Researcher: Which surface of the target, a bacterial GntR C-terminal domain-containing protein, does this minibinder cover?

Target: MIGLVEPRQGDGTVVCDLSADSLVNPLATMLLRKRELVGELLDVRKMIEPPLAARAATHAAPEEIAYLEAILRRQREKVRSGELAIEEDSEFHYTIARAAKNSVVLKVLDVLMDLLRESRARSLQVEGRLQRSLAGHQRILNAIKRRDAAGAEAAMYQHVEEIEEIVLKKF

Starting binder: SDESREDREWTSRFARRLLHVLRRILRFLREERDDDDDDDDDDDDRRENRRLIELVMRYIRRVRSLLRDVQRQ

The two are predicted to dock like this:
């Protein structure tokens, strides 16, 4: 058993198809040693998330935009107080993906993020990463609020490209 | 509509690109198995490699199923 996985089931937790992978994901751990393969997975991320942001700019309901604003406010407060905003970082990206109204792409993204789980976790601890994420999220949200699909796409691409550089430097 | 067709097309392209990387991971794992030939390798290493191969095959099947769903729409 890998030491990162609880050998006992969590209280009241039910294992499902994705949960079997989330209980133990040794592929994500193995990939920490494979810079080229992680780079290719990050390239897939750059192909998927910018179009999702563009689609969110077109399709996000006012409630979803308000939720993104709330996430960003919480992220800003945590960064100001010196806290890691790990949950807010993840929720921002998944909320954009959900607002794009494409359930199949969301499921494809879910697989990609499972494989990148350990690489992403390592990168969130890099100095300056949280400030860069906050600035990138703000640019993306501003474009979504303006209904600027091309601007949202470009802002997300720049953001994910910056993340890619940070992740690949930790190899 | 035209938007729906465009969505299906870029969804398919992204699923296919992820499949490509998954197949590269699978090839890498199969080549490691072949390099760890019949000496007294630890059974734990062979068991872990088989687990990794099985897991990547599960991801491949899942993404292929999603791709078929898009193509049927």
């Amino acid at each position: 058993m890998i030491g990162l996985v609880e050998p006992r089931q969590g209280d009241g937790t039910v294992v499902c198809d994705l949960s079997a992978d989330s209980l133990v994901n040794p592929l994500a751990t193995m990939l920490l040693r494979k810079r080229e393969l992680v780079g290719e997975l990050l390239d897939v991320r750059k192909m998927i998330e910018p179009p999702l942001a563009a689609r969110a700019a077109t399709h996000a309901a006012p409630e979803e935009i308000a939720y993104l604003e709330a996430i960003l406010r919480r992220q800003r407060e945590k960064v100001r107080s010196g806290e890691l905003a790990i949950e807010e970082d993840s929720e921002f990206h998944y909320t954009i993906a959900r607002a794009a109204k494409n359930s199949v792409v969301l499921k494809v993204l879910d697989v990609l993020m499972d494989l990148l789980r350990e690489s992403r976790a390592r990168s969130l601890q890099v100095e300056g990463r949280l400030q860069r994420s906050l600035a990138g999220h703000q640019r993306i949200l501003n474009a979504i609020k303006r209904r600027d699909a091309a601007g949202a796409e470009a802002a997300m691409y720049q953001h994910v490209e910056e993340i890619e550089e940070i992740v690949l430097k930790k190899f | 509509s035209d938007e729906s067709r465009e969505d299906r097309e870029w969804t398919s392209r992204f699923a296919r690109r992820l499949l490509h990387v998954l197949r590269r991971i699978l090839r890498f794992l199969r080549e490691e198995r072949d390099d760890d030939d019949d000496d007294d390798d630890d059974d734990d290493d062979r068991r872990e490699n088989r687990r990794l191969i099985e897991l990547v095959m599960r991801y491949i099947r899942r993404v292929r199923s999603l791709l078929r769903d898009v193509q049927r729409q």

Modeller: Its two helices cover a largely hydrophobic, helical face, including the target's L27, M30, V44, I48, V108 and V111, with charged residues at the rim. Nothing here is measured: the structures are predicted, and each effect is judged by a computed interface score.

Researcher: The first variant is F28Y/Y59F/R62F. Originally, the binder's F28 touches target K34, Y59 meets target L27, V111 and L115, and R62 meets V111. What happens?

Modeller: It is far inferior by the score. Y28 adds target M30, F59 keeps the same partners, and F62 spreads to target V14, V15 and K107, while binder L55 shifts and V63 loses contact. These changes do not clearly explain the drop.

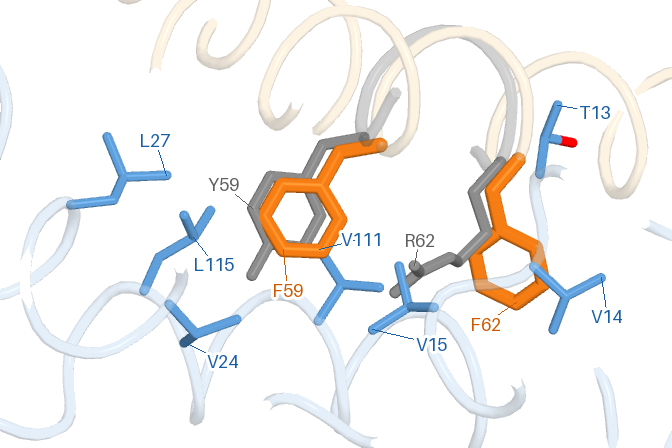
Y59F/R62F near target L27, V111 and L115, with old side chains gray, new ones orange and target residues blue. Only one of the repeated predictions is pictured each time, with dashes for its possible hydrogen bonds; the text counts only contacts that most of the models share.

Researcher: Back on the starting design, what about F14V/F28Y/V63F? The outgoing residues touch target I48, K34 and V111, respectively.

Modeller: This is predicted to be advantageous and becomes the baseline. V14 contacts target M47, I48 and V108, Y28 adds M30 and a hydrogen bond to K34, and F63 spans K107, V108 and V111. Trading bulk between the helices may improve the fit, though no substitution can be credited alone.

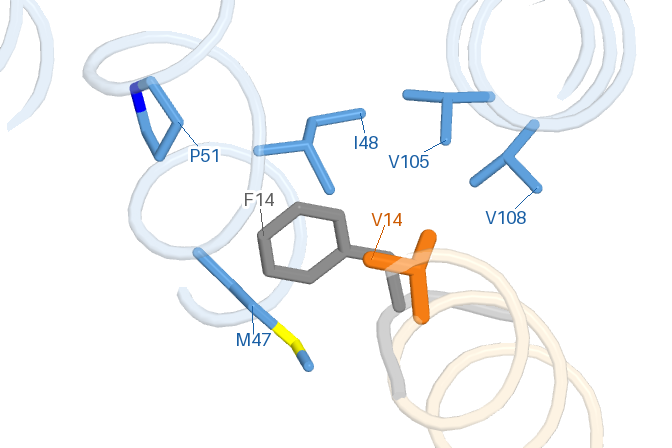
F14V beside target M47, I48 and V108.

Researcher: Next is S4A/W10F/R62E. S4 has no lasting contact, W10 lies against target I48, P51, L52, R55 and V105, and R62 sits by the similarly charged target K107.

Modeller: The score is essentially unchanged, so the baseline stays. F10 retains target I48, P51 and V105, perhaps the essential part of that patch. E62 removes the like-charge pairing but only grazes target L18.

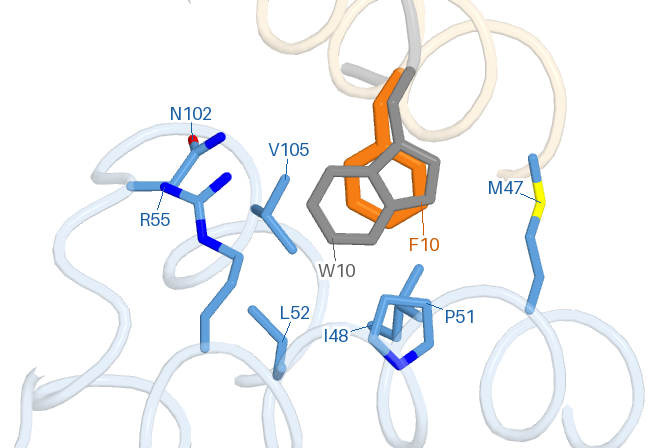
W10F among target I48, P51, L52 and V105.

Researcher: And D7Q/R58G/D69E? D7 forms a salt bridge with target R55 and a hydrogen bond to N102, R58 brushes target G12, and D69 has no steady partner.

Modeller: They are predicted to be tolerated, without gain. Q7 rests against R55 and keeps the N102 bond, while G58 and E69 stay off the target. The salt bridge seems dispensable.

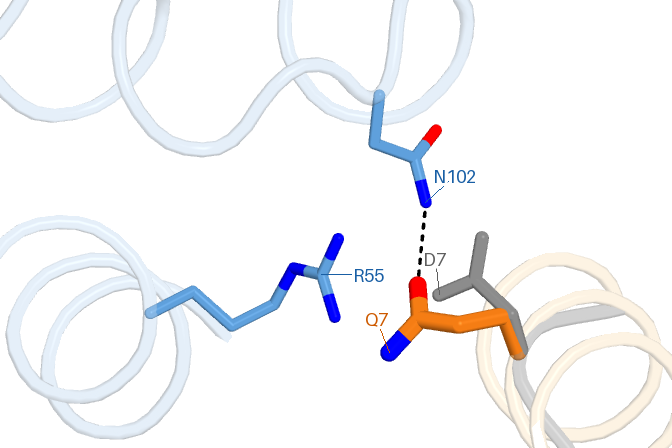
D7Q with target R55 and N102.

Researcher: Consider V14Y/R17Y/R58Y. The binder's V14 meets target M47, I48 and V108, R17 meets V44 and M47, and R58 skims G12.

Modeller: That is computed to be strongly unfavorable. No reliable binding arrangement emerges, so new contacts cannot be read. Tyrosines at 14 and 17 might crowd the hydrophobic face or bury unpaired hydroxyls, but that is conjecture.

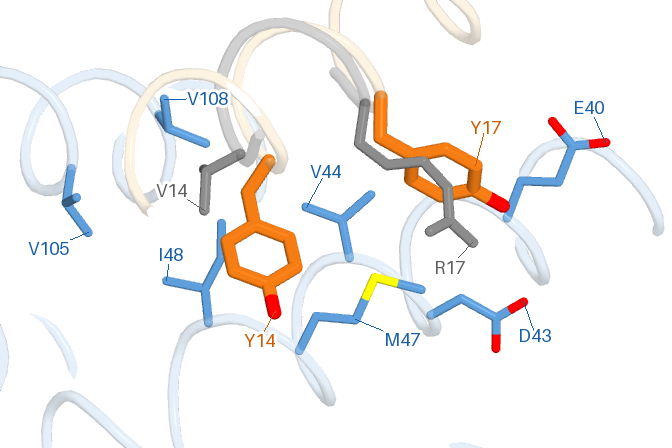
V14Y/R17Y with target V44, M47, I48 and V108.

Researcher: How does D7N/F63L fare? D7 pairs with target R55 and N102, and F63 covers target K107, V108 and V111.

Modeller: It is about level with the baseline. N7 keeps the N102 bond, and L63 only grazes V108. Binder L18 picks up target L112, and Y59 gains L115 and a hydrogen bond to N25, possibly compensating for the missing ring.

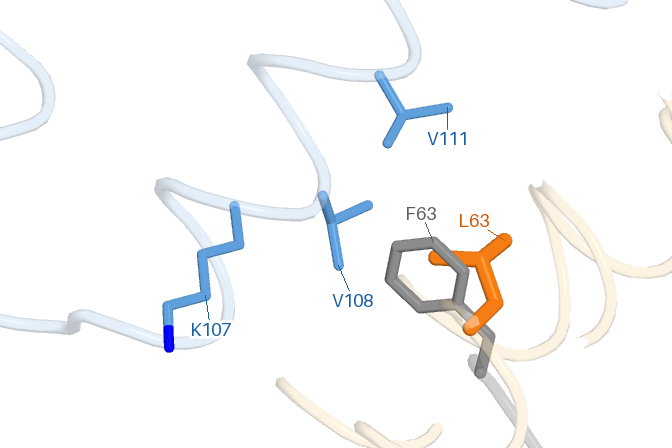
F63L opposite target K107, V108 and V111.

Researcher: Then H20K/L22W/Y28F. H20 and L22 lightly touch target E40 and L115, respectively, while Y28 contacts target M30 and hydrogen-bonds to K34.

Modeller: The variant is predicted to be severely damaging. K20 leaves the target, and F28 keeps its packing without the hydrogen bond. W22 reaches target L27, V111 and L115, while binder V56 loses L27 and F63 loses K107. The tryptophan may be displacing the second helix, although its effect is not isolated.

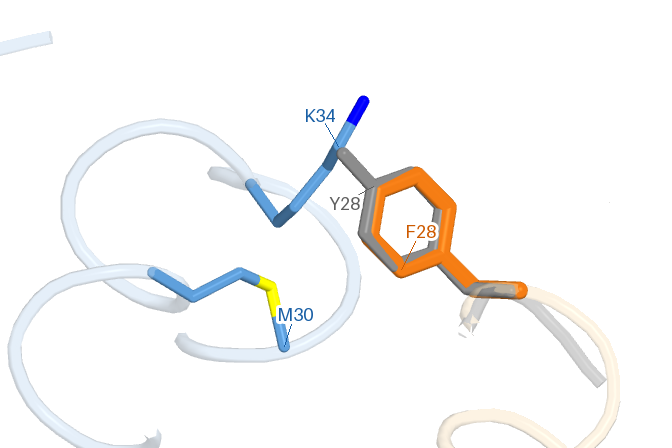
Y28F next to target M30 and K34.

Researcher: What of V21I/E48Q/R58E? V21 sits against target E40 and L41, with E48 just reaching target P26 and R58 just reaching G12.

Modeller: The predictions show no real difference. I21 keeps both partners, Q48 settles against P26, and E58 has no steady contact. Binder Y28 also loses its hydrogen bond to K34, suggesting that bond is not essential.

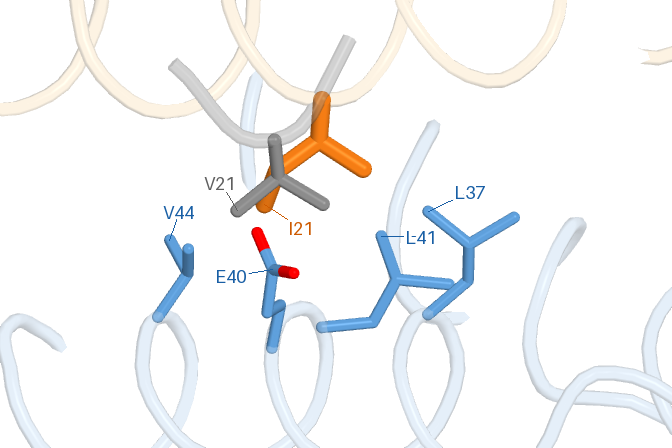
V21I facing target E40 and L41.

Researcher: Now E48D/L55T, where the binder's E48 grazes target P26 and its L55 touches target L27.

Modeller: The pair is computed to be neutral. D48 loses touch, while T55 still meets L27. These positions seem peripheral enough to accept shorter side chains.

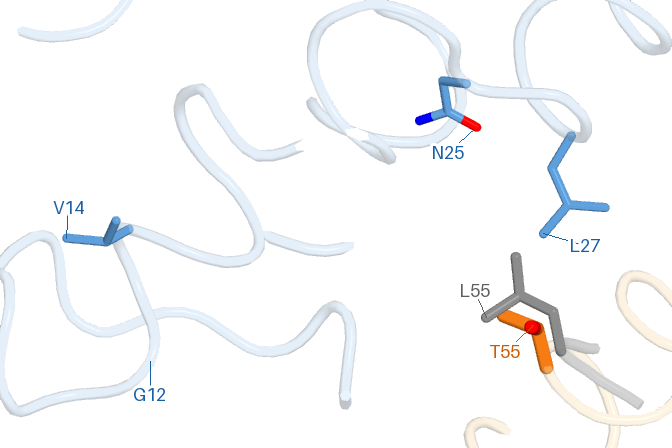
L55T near target N25 and L27.

Researcher: Take D7Q/L18F. D7 has its links to target R55 and N102, and binder L18 contacts target V108 and V111.

Modeller: This is superior by the score and becomes the baseline. F18 extends to target V44 and L112 as well. Q7 keeps the N102 bond, and binder E3 takes over the R55 salt bridge. Since D7Q appeared in a neutral variant, the ring filling a hydrophobic hollow is the likelier cause, though it is never tested alone.

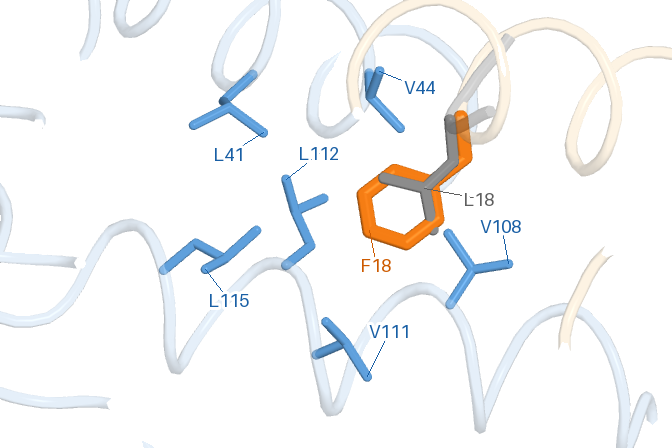
L18F amid target V44, V108, V111 and L112.

Researcher: From there, what does Q7D/W10V do? Q7 touches target R55 and bonds to N102, and W10 covers target I48, P51, L52 and V105.

Modeller: It is computed to be unfavorable. D7 regains the salt bridge but lacks the N102 bond, V10 makes no lasting contact, and binder T11 loses V105. Valine is probably too short to cover the patch.

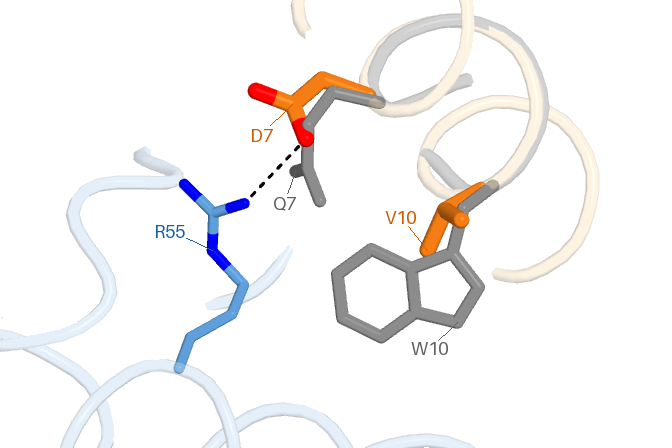
W10V/Q7D with target R55, the old binder laid onto the new pose.

Researcher: And Q7F/W10M, replacing those same residues, with Q7 at target R55 and N102 and W10 on the patch around P51?

Modeller: By the score, it is inferior to the baseline. F7 lies against target R55, K101 and N102 without the hydrogen bond, and M10 retains only P51. A flexible chain likely replaces a broad ring poorly, though the lost bond may contribute.

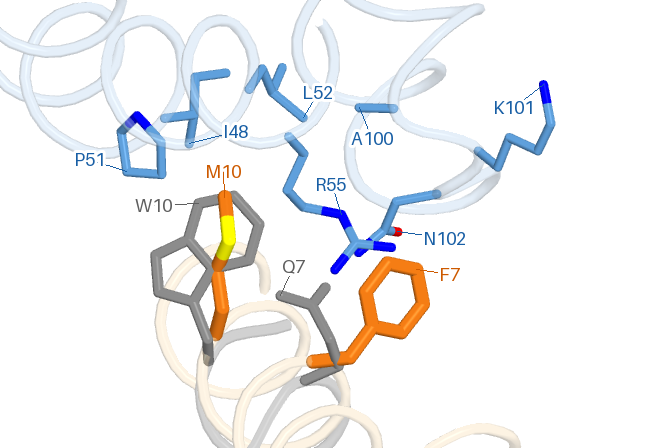
W10M/Q7F near target P51, R55, K101 and N102.

Researcher: Next comes H20Y/L29V. H20 brushes target E40, and L29 touches target M30.

Modeller: Both together are predicted to be tolerated, and the baseline stands. Y20 still only brushes E40, and V29 keeps M30. Binder Y28 gains a hydrogen bond to the M30 backbone while E3 loses its salt bridge, so small changes at the rim may cancel.

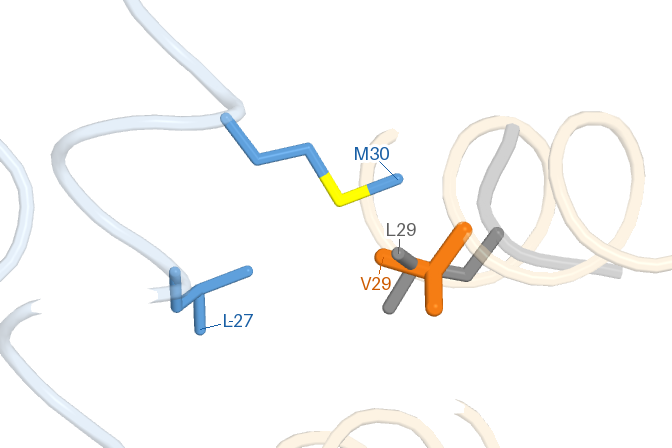
L29V alongside target L27 and M30.

Researcher: What about D40G/Y59F/R62F? The binder's D40 is a loop residue without steady contact, Y59 meets target V111, and R62 lies near target K107.

Modeller: This time the score hardly moves. G40 stays clear, F59 contacts target L18 and V111, and F62 meets target V14, V15, L18 and K107, with no benefit from the wider coverage. Both phenylalanines were in the much poorer first variant, so their effect apparently depends on the surrounding residues.

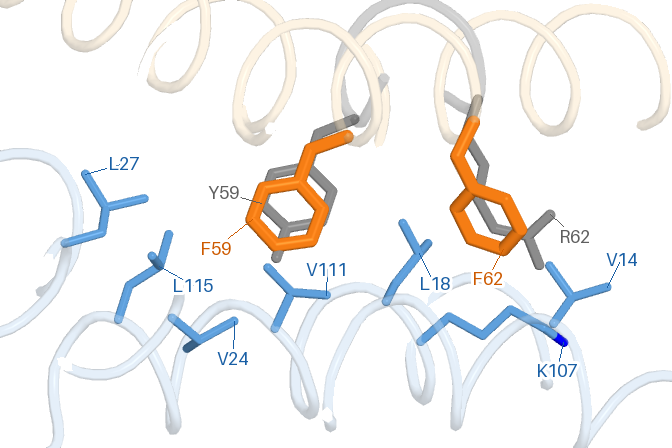
Y59F/R62F with target V14, L18, K107 and V111.

Researcher: How about E9Q/W10F? E9 has no steady partner, and W10 rests on target I48, P51, L52 and V105.

Modeller: It is predicted to be tolerated, with no advantage. Q9 stays off the target, and F10 again holds I48, P51 and V105. Compared with valine and methionine, this suggests that an aromatic ring is what position 10 needs.

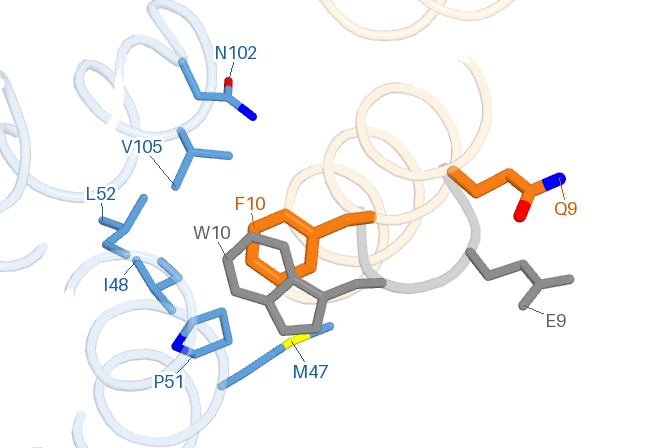
W10F/E9Q with target I48, P51, L52 and V105.

Researcher: Which design is best overall?

Modeller: The one carrying D7Q/F14V/L18F/F28Y/V63F, which is superior to the start by the score and has a confidently predicted interface.

Final binder: SDESREQREWTSRVARRFLHVLRRILRYLREERDDDDDDDDDDDDRRENRRLIELVMRYIRRFRSLLRDVQRQ

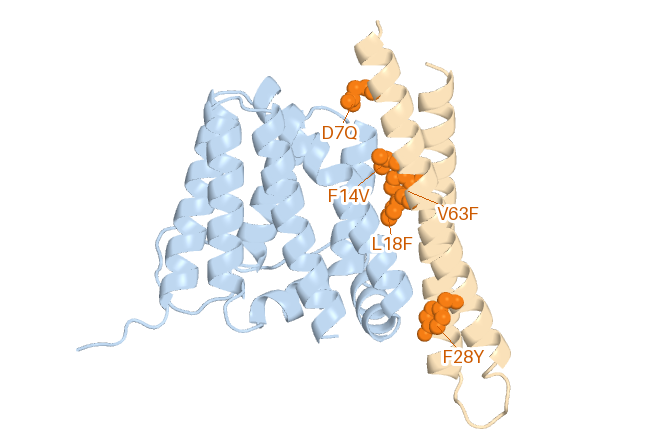
The whole final complex, with the target pale blue, the binder pale orange and side chains that differ from the start as orange spheres.

Researcher: So what does this target want from a binder?

Modeller: The predictions favor a hydrophobic stripe along the first helix: an aromatic at 10 over target I48, P51 and V105, a compact valine at 14, and phenylalanine at 18 between target V44 and L112. Aliphatic residues at 21 and 25 and tyrosine at 28 continue it toward target M30. On the second helix, binder L52 covers target P26, L27 and M30, and phenylalanine at 63 meets V108 and V111, though leucine is tolerated.

At the rim, the best design has hydrogen bonds from Q7 and T11 to target N102, and salt bridges from R24 to target E36 and E40. Changes at binder positions 48, 55 and 58 bring no predicted gain. The predictions argue against valine or methionine at 10, and caution against tyrosines at 14 and 17 or tryptophan at 22, each seen only alongside other substitutions.